# Designing a minibinder against a Corynebacterium Tyr recombinase domain-containing protein

The target is a Tyr recombinase domain-containing protein from Corynebacterium, possibly a single domain of it.

Target sequence: MPSLRPAHQHDAAMVLALTLGAGFRASEVAHATGPFDPAQGLVTASGFRDLAPRQVPIAQVVLGQMSAFLEPVPAGRTLIRPARVATTTRLVGRFVARAWPEPPNLRRLRSSWIVGALSTGIDPSCLSDLAGTCDLTPYAAWARIPATQVADPRLIVPGTPGVWEVRYA

Starting binder sequence: MSIKEFVVKRAEELHKEFNQSDAAAYIILLMGVVALYAAKEMKKMSKKERKKAEKFLKKVQKLASKFLKNGGSKEEFEKKLKKID

Predicted structure:
Amino acid sequence: MPSLRPAHQHDAAMVLALTLGAGFRASEVAHATGPFDPAQGLVTASGFRDLAPRQVPIAQVVLGQMSAFLEPVPAGRTLIRPARVATTTRLVGRFVARAWPEPPNLRRLRSSWIVGALSTGIDPSCLSDLAGTCDLTPYAAWARIPATQVADPRLIVPGTPGVWEVRYA
Amino acid sequence: MSIKEFVVKRAEELHKEFNQSDAAAYIILLMGVVALYAAKEMKKMSKKERKKAEKFLKKVQKLASKFLKNGGSKEEFEKKLKKID
Repeated sequence: MPSLRPAHQHDAAMVLALTLGAGFRASEVAHATGPFDPAQGLVTASGFRDLAPRQVPIAQVVLGQMSAFLEPVPAGRTLIRPARVATTTRLVGRFVARAWPEPPNLRRLRSSWIVGALSTGIDPSCLSDLAGTCDLTPYAAWARIPATQVADPRLIVPGTPGVWEVRYA
Repeated sequence: MSIKEFVVKRAEELHKEFNQSDAAAYIILLMGVVALYAAKEMKKMSKKERKKAEKFLKKVQKLASKFLKNGGSKEEFEKKLKKID
């Protein structure tokens, strides 16, 4: 198993933290910016289309394993090296190929986070907000909950205040 | 601590943290942290120690690949992991 170069340790850890730990899409990983504090483990997705930015706590099991490889990122700076280099898929592919012979893609990592969160019994409307999606039904069978429990009609109406307050203008 | 001791300790810690019986997410995170740890520690090792660690880690990678492809439980994976020399 080849090791990652020290210069890429932050980026590799950040990709895992954002995907497996916070459910970010590839575009959200590429464009996410600070501030980021490894001790707090709170990250902001830039939002998808017209959606407001959302804050997501990195799952504690992932943060606990990755924090030693993460450095603080100041406000306004991307959480990984600037995206002009390549798509985040390419960075994850290089990291995963060094660690796994049959690596999961970013969609698999995001799906793992969604299914894992559903399995904890989180309120589906809260998870929809954290995941930045209005439809969790594709994941219901993997989490063994009824599809009707993951479809959240509150995504059609103005959102409820809470951990997602940054998504209100 | 040796690379094997690190890998086994991390596997045991992660086992406690995942509620899911399916091993996939557990294995993905474990292999991620092992790769990052190896990147830090192997540059401190002698050439002989590094070759030995690489051989061990290759066996771990083969086991992980088998479980990601064929499925299996966290418990079964951890049991087989501990048997690797």

Every structure and binding effect described here is a computer prediction, with nothing measured experimentally.

## Helix 1 and the face of helix 2

E13D shortens a glutamate on binder helix 1 that grazes the target's Gln65. Predicted affinity is essentially unchanged, and the starting design remains the parent sequence. Asp13 makes no lasting contact with the target, so the original touch probably contributes little.

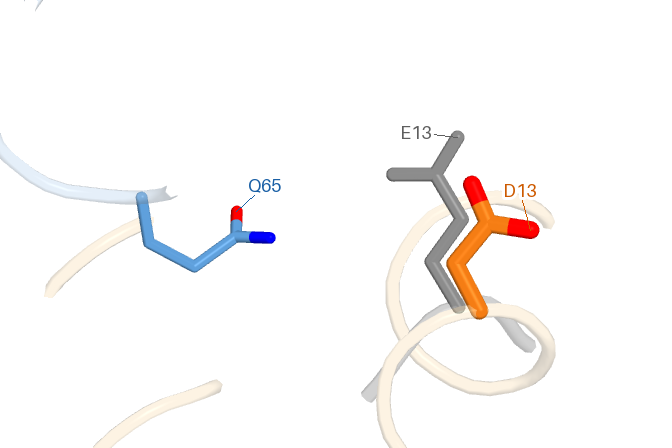
E13D beside target Gln65, with the old side chain in gray, the new one in orange and the target in blue. Each close-up shows one of several predicted models, with close polar atoms joined by dashes; the text counts only contacts that most of the models share.

I27W+G32L+A39L+K40Q alters binder helix 2. Ile27 brushes target Trp100, Gly32 lies lightly against target Leu16, Met66 and Trp100, Ala39 rests on target Ser3 and Leu4, and Lys40 just reaches target Gln9. The variant falls far behind in the prediction, and no reliable complex emerges. Three side chains grow at once, which may crowd the interface, though none can be blamed individually.

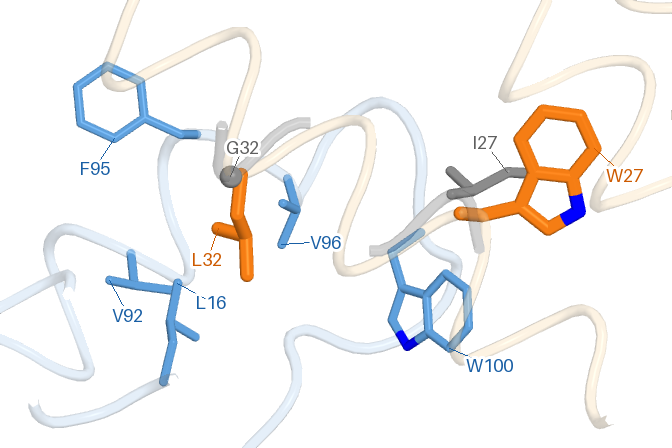
G32L and I27W near target Leu16, Val92, Phe95, Val96 and Trp100.

L29W+L36Q replaces two well-packed leucines on the same helix. Leu29 sits against the target's Leu20, Val61, Val62 and Gln65, and Leu36 against its Gln9, Ala13, Met66 and Phe69. Predicted binding is much weaker, again without a dependable binding mode. The indole may be too large for the first site, and the amide too polar for the second.

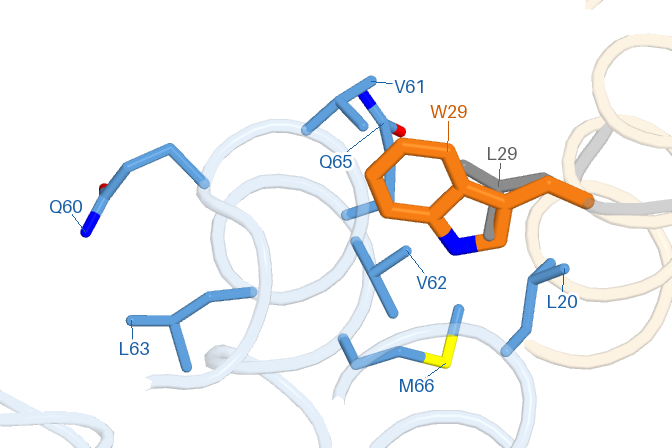
L29W, overlaid on the earlier pose, among target Leu20, Val61, Val62, Gln65 and Met66.

Y37W enlarges a helix 2 aromatic that skims the target's Phe69. This variant outperforms the parent sequence in silico and takes its place. Trp37 still only skims Phe69, while binder Ala35 gains contact with target Phe95. That contact also appears with the neutral E13D, so the contacts do not really explain the improvement.

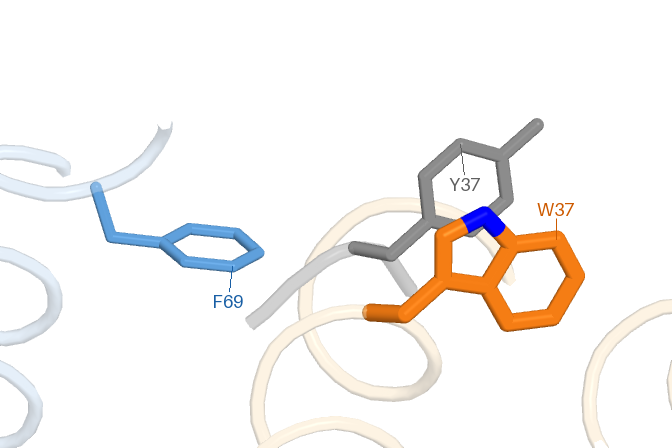
Y37W next to target Phe69.

In L14Y+M31E+A39W+A64R, the outgoing Leu14 lies against target Gln65, Met31 against target Ala99 and Trp100, and Ala39 against target Leu4. Ala64, on binder helix 3, grazes target Trp100. Predicted affinity is lower, and the binder docks differently. Glu31 forms a salt bridge with target Arg108, Trp39 spreads over a patch including target Leu4, Leu16, Met66 and Trp100, Tyr14 brushes target Val163 to Val166, and Arg64 holds no contact. These new interactions apparently fail to make up for the original arrangement.

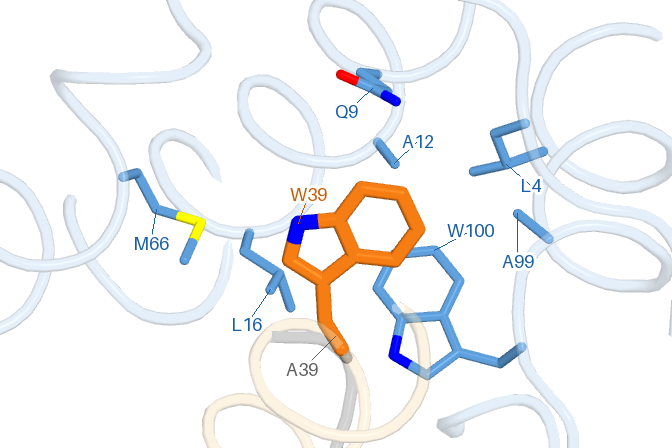
A39W, with the old binder overlaid on the new pose, near target Leu4, Gln9, Leu16, Met66 and Trp100.

I27E+L29G puts a charge where binder Ile27 brushes target Trp100 and removes the Leu29 side chain from its site around target Leu20, Val61 and Val62. The variant is predicted to bind far more weakly and cannot be placed with confidence. Glycine would leave that hydrophobic site empty and loosen the helix, although the glutamate may also contribute.

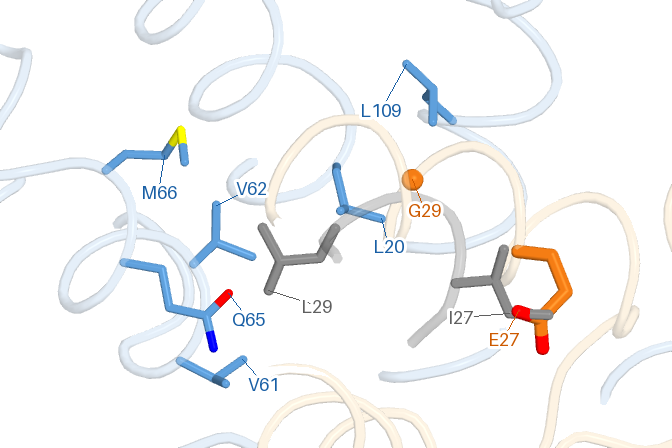
L29G and I27E with target Leu20, Val61, Val62, Gln65, Met66 and Leu109.

## The loop between helices 1 and 2, and the flanking contacts

F18L+Q61M changes binder Phe18, a loop residue resting on target Val61, and binder Gln61 on helix 3. The glutamine hydrogen-bonds to the backbone of target Arg98 and Ala99 and lies along target Ala99, Trp100 and Pro101. The pair underperforms in silico. Leu18 keeps the Val61 contact, and Met61 settles against target Val96 and Trp100, but its side chain cannot replace the hydrogen bonds. Their loss, or that of the aromatic ring, could account for the drop.

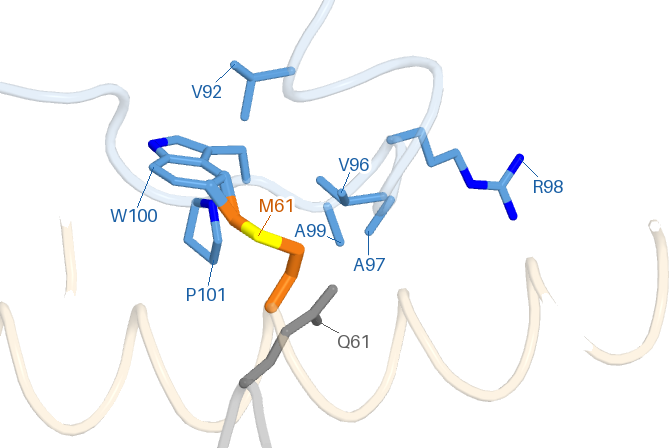
Q61M beside target Val96, Arg98, Ala99, Trp100 and Pro101.

N19P+D22Q replaces two binder loop residues that have no persistent contact with the target. Predicted binding is stronger, and both substitutions join Trp37 in the parent sequence. Pro19 remains out of contact, while Gln22 just reaches the target's Ser112, Val115 and Gly116. Proline may stiffen the loop, and a neutral amide may suit this uncharged patch better than a carboxylate, but the two effects cannot be separated.

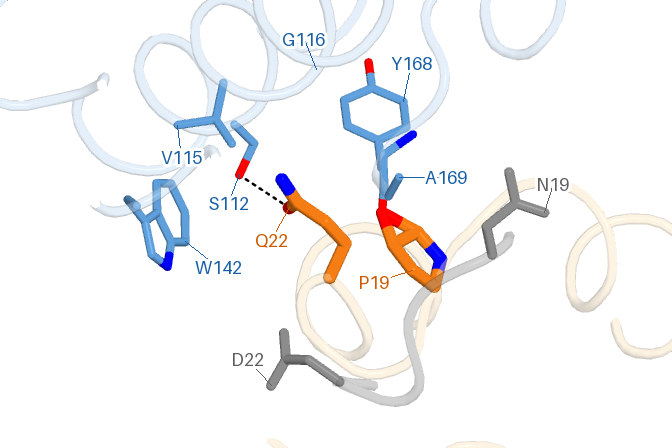
N19P and D22Q, with the old binder overlaid on the new pose, near target Ser112, Val115, Gly116 and Tyr168.

S21I+A24W+V33F+W37A runs from the loop into helix 2. Ser21 makes no regular contact, Ala24 grazes target Arg108, Val33 lies against target Gln65 and Met66, and Trp37 skims target Phe69. The combination comes out behind in the prediction. Ile21 stays free, Trp24 leans on target Arg108 and Leu109, Phe33 retains only Gln65, and Ala37 meets Phe69. Other contacts form, but binder Leu14, Ala39 and Gln61 lose theirs with target Gln65, Leu4 and Pro101, respectively. The redistributed bulk may unsettle the fit.

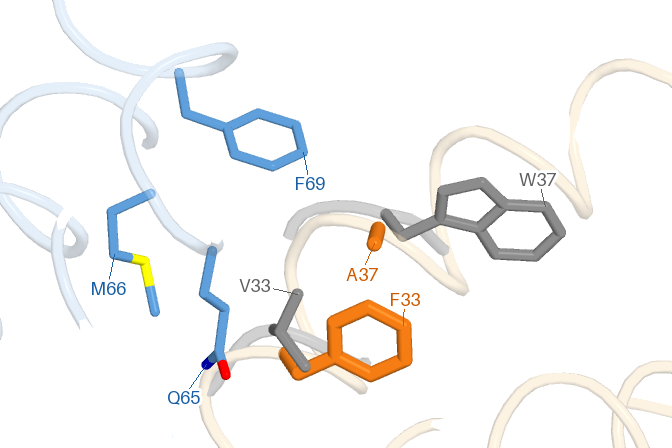
V33F and W37A against target Gln65, Met66 and Phe69.

E41Q neutralizes a helix 2 glutamate that does not engage the target. Predicted affinity stays about level, and the parent sequence keeps Glu41. Gln41 does not engage the target either, so this charge seems to matter little.

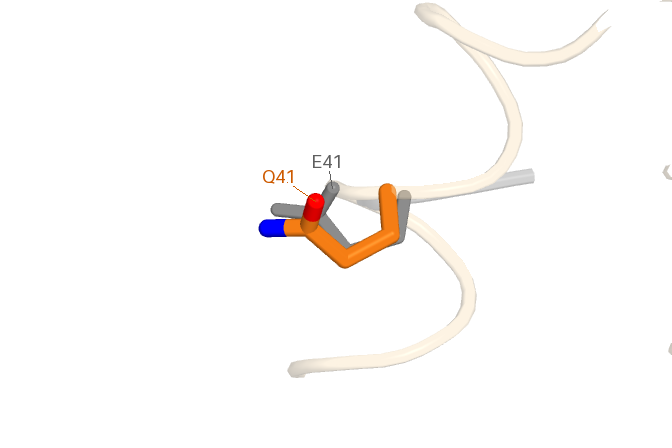
E41Q, with no target residue close enough to be drawn.

## Helix 2 packing and the surrounding rim

G32F adds a ring where binder Gly32 lightly touches target Leu16, Met66 and Trp100. The variant is predicted to bind more weakly. Phe32 does find hydrophobic partners in target Leu16, Val92 and Val96, and binder Ser21 gains a hydrogen bond to target Ser119. However, binder Val33 loses target Met66, and binder Leu36 loses target Gln9 and Ala13. Glycine probably lets the helix sit close, which would also fit the earlier variant containing G32L.

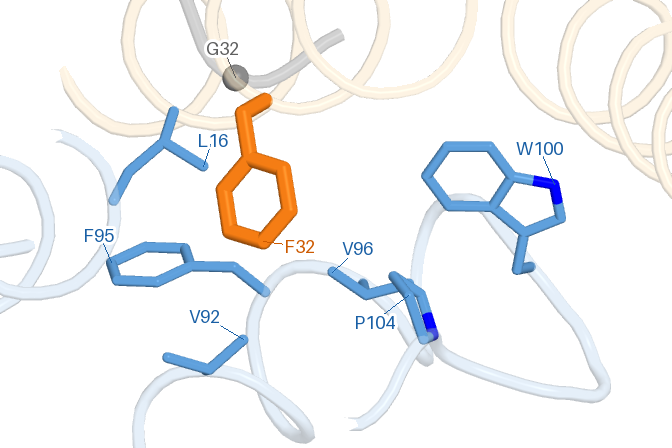
G32F among target Leu16, Val92, Phe95, Val96 and Trp100.

P19D+Q22D places aspartates at the binder loop's non-contacting Pro19 and at Gln22, which brushes target Ser112, Val115 and Gly116. Predicted affinity is much lower. Neither aspartate holds a contact with the target. The variant undoes both earlier loop substitutions and concentrates negative charge there, so loop shape and charge are both plausible causes.

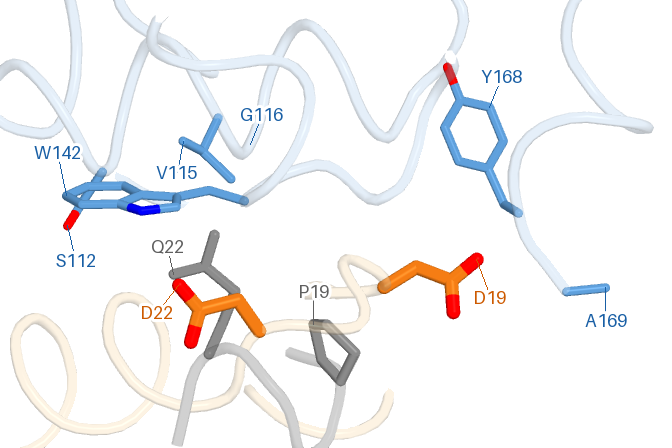
Q22D and P19D near target Ser112, Val115, Gly116 and Tyr168.

I28V+E54I trims Ile28 on binder helix 2, which nestles against target Trp100, Pro104 and Leu109, and replaces Glu54 on helix 3, which grazes target Met1. This variant underperforms the parent sequence in silico. Val28 only brushes target Leu16, Leu20, Pro104 and Leu109, while Ile54 grazes Met1 as before. Looser packing from the missing methyl group is the likelier cause.

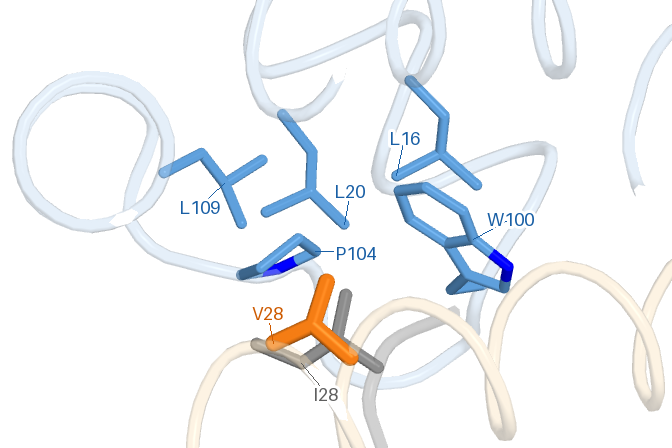
I28V with target Leu16, Leu20, Trp100, Pro104 and Leu109.

R10Q+E13P changes two helix 1 residues facing the target's Gln65: Arg10 hydrogen-bonds to it, and Glu13 lightly touches it. Predicted binding is weaker. Gln10 keeps only a faint contact and Pro13 none. Since E13D gives up its contact without penalty, the cost more likely comes from the lost hydrogen bond or from proline distorting the helix.

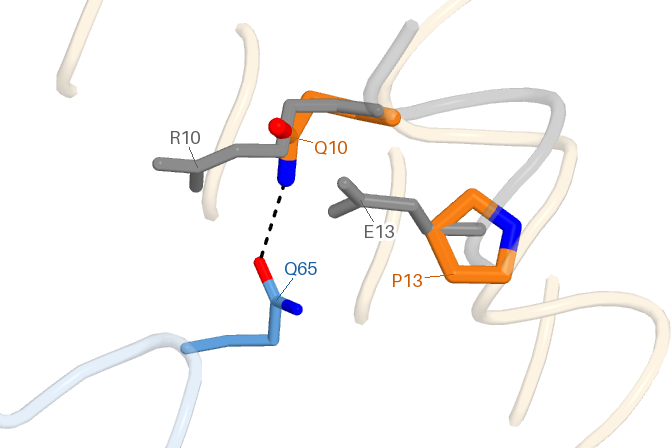
R10Q and E13P beside target Gln65.

Q22E+L57D introduces acids at binder Gln22, next to target Ser112, Val115 and Gly116, and at Leu57 on helix 3, which rests on target Met1. The variant comes out far behind in the prediction. Glu22 lies against Val115, Asp57 scarcely reaches Met1, and binder Ile28 loses target Trp100, although binder Lys43 and Ser65 pick up contacts. Both carboxylates face nonpolar partners, and Asp57 may also disturb the binder's own packing.

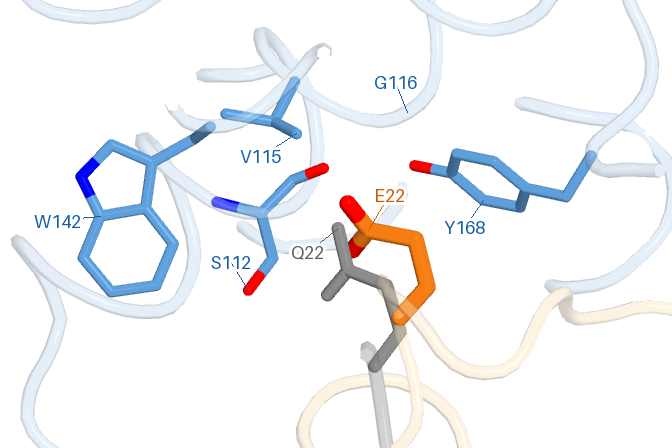
Q22E near target Ser112, Val115, Gly116, Trp142 and Tyr168.

A24W+L29Y puts aromatics at binder Ala24, which grazes target Arg108, and Leu29, which sits against target Leu20, Val61, Val62 and Gln65. It underperforms by a wide margin in silico. The new contacts look attractive: Trp24 leans on target Arg108 and Leu109, and Tyr29 hydrogen-bonds to the backbone of target Val61 and Val62. Yet binder Leu14 and Phe18 lose target Gln65 and Val61, respectively, suggesting that the extra bulk displaces helix 1 and the loop.

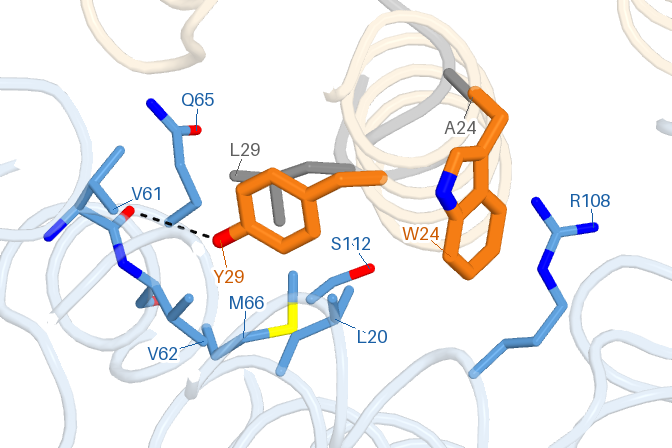
L29Y and A24W with target Leu20, Val61, Val62, Gln65, Arg108 and Ser112.

L14R+F18H changes those same two binder residues, which in the parent sequence cover target Gln65 and Val61. Predicted affinity falls steeply, and no trustworthy pose is found. Making both side chains polar probably removes a hydrophobic edge that helps seat the binder, and may weaken its fold.

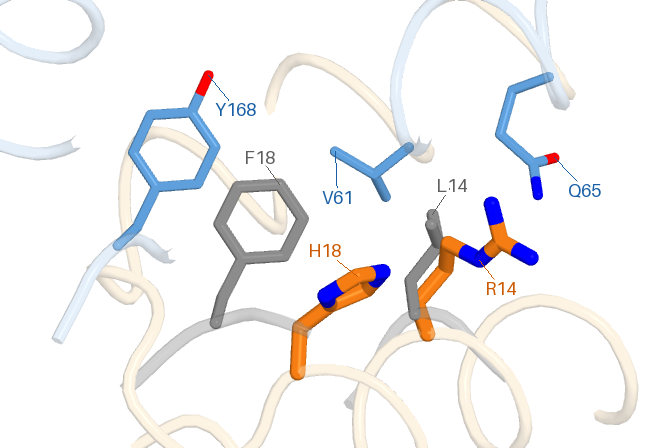
F18H and L14R, overlaid on the earlier pose, near target Val61, Gln65 and Tyr168.

K9S+A23L+V34A+A35Q changes Lys9 on binder helix 1 and Ala23 and Val34 on helix 2, none in steady contact with the target, along with Ala35, which lies against target Met1 and Ala99. The variant is predicted to bind more tightly, and all four substitutions are kept. The first three positions remain out of contact, Gln35 retains only Met1, and binder Ile28 loses target Trp100. The contacts do not explain the gain, and no single substitution can be credited.

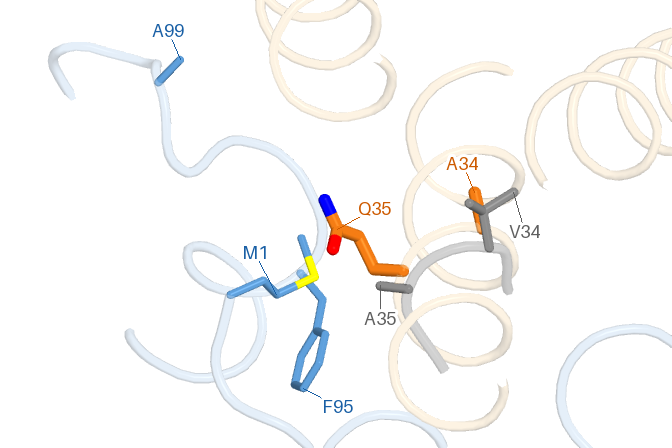
A35Q and V34A near target Met1, Phe95 and Ala99.

## What the target wants from a binder

The best design carries K9S+N19P+D22Q+A23L+V34A+A35Q+Y37W. It is predicted to bind far more tightly than the starting design, with a confidently modelled interface.

Final binder sequence: MSIKEFVVSRAEELHKEFPQSQLAAYIILLMGVAQLWAAKEMKKMSKKERKKAEKFLKKVQKLASKFLKNGGSKEEFEKKLKKID

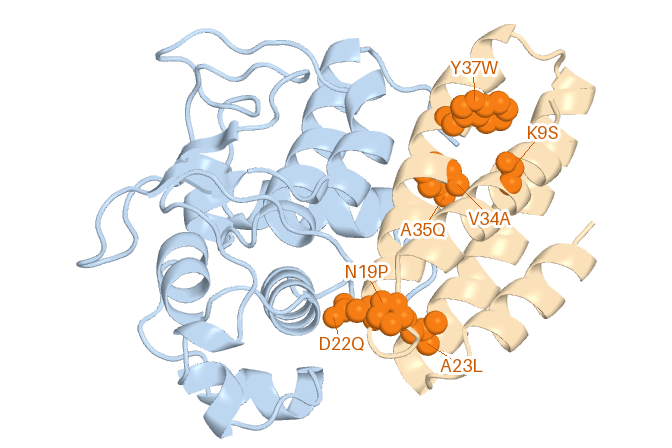
The final complex, with the target in pale blue, the binder in pale orange and side chains that differ from the start as orange spheres.

The predictions favor a closely fitted aliphatic face on binder helix 2. Leu29 sits against the target's Leu20, Val61, Val62 and Gln65, and Leu36 against its Gln9, Ala13, Met66 and Phe69. Ile28 meets target Leu109, and Val33 meets target Gln65 and Met66. Every variant replacing Leu29 falls far behind, though each carries a second substitution. Small residues appear to suit binder positions 32 and 39, while tryptophan is preferred to tyrosine at 37.

Around this core, the models favor hydrophobic Leu14 and Phe18 on the binder, covering target Gln65 and Val61, and Arg10 hydrogen-bonding to target Gln65. In the final model, binder Lys43 also hydrogen-bonds to the backbone of target Leu4. The binder loop does best with Pro19 and a neutral Gln22, which ends up against target Tyr168.

The predictions argue against acids at binder position 22, extra bulk at 24, 29, 32 or 39, and shrinking the hydrophobic anchors or making them polar. Only at position 32 is such a penalty shown by a single substitution. A larger side chain can gain contacts of its own and still lower predicted affinity, apparently by costing its neighbors their fit.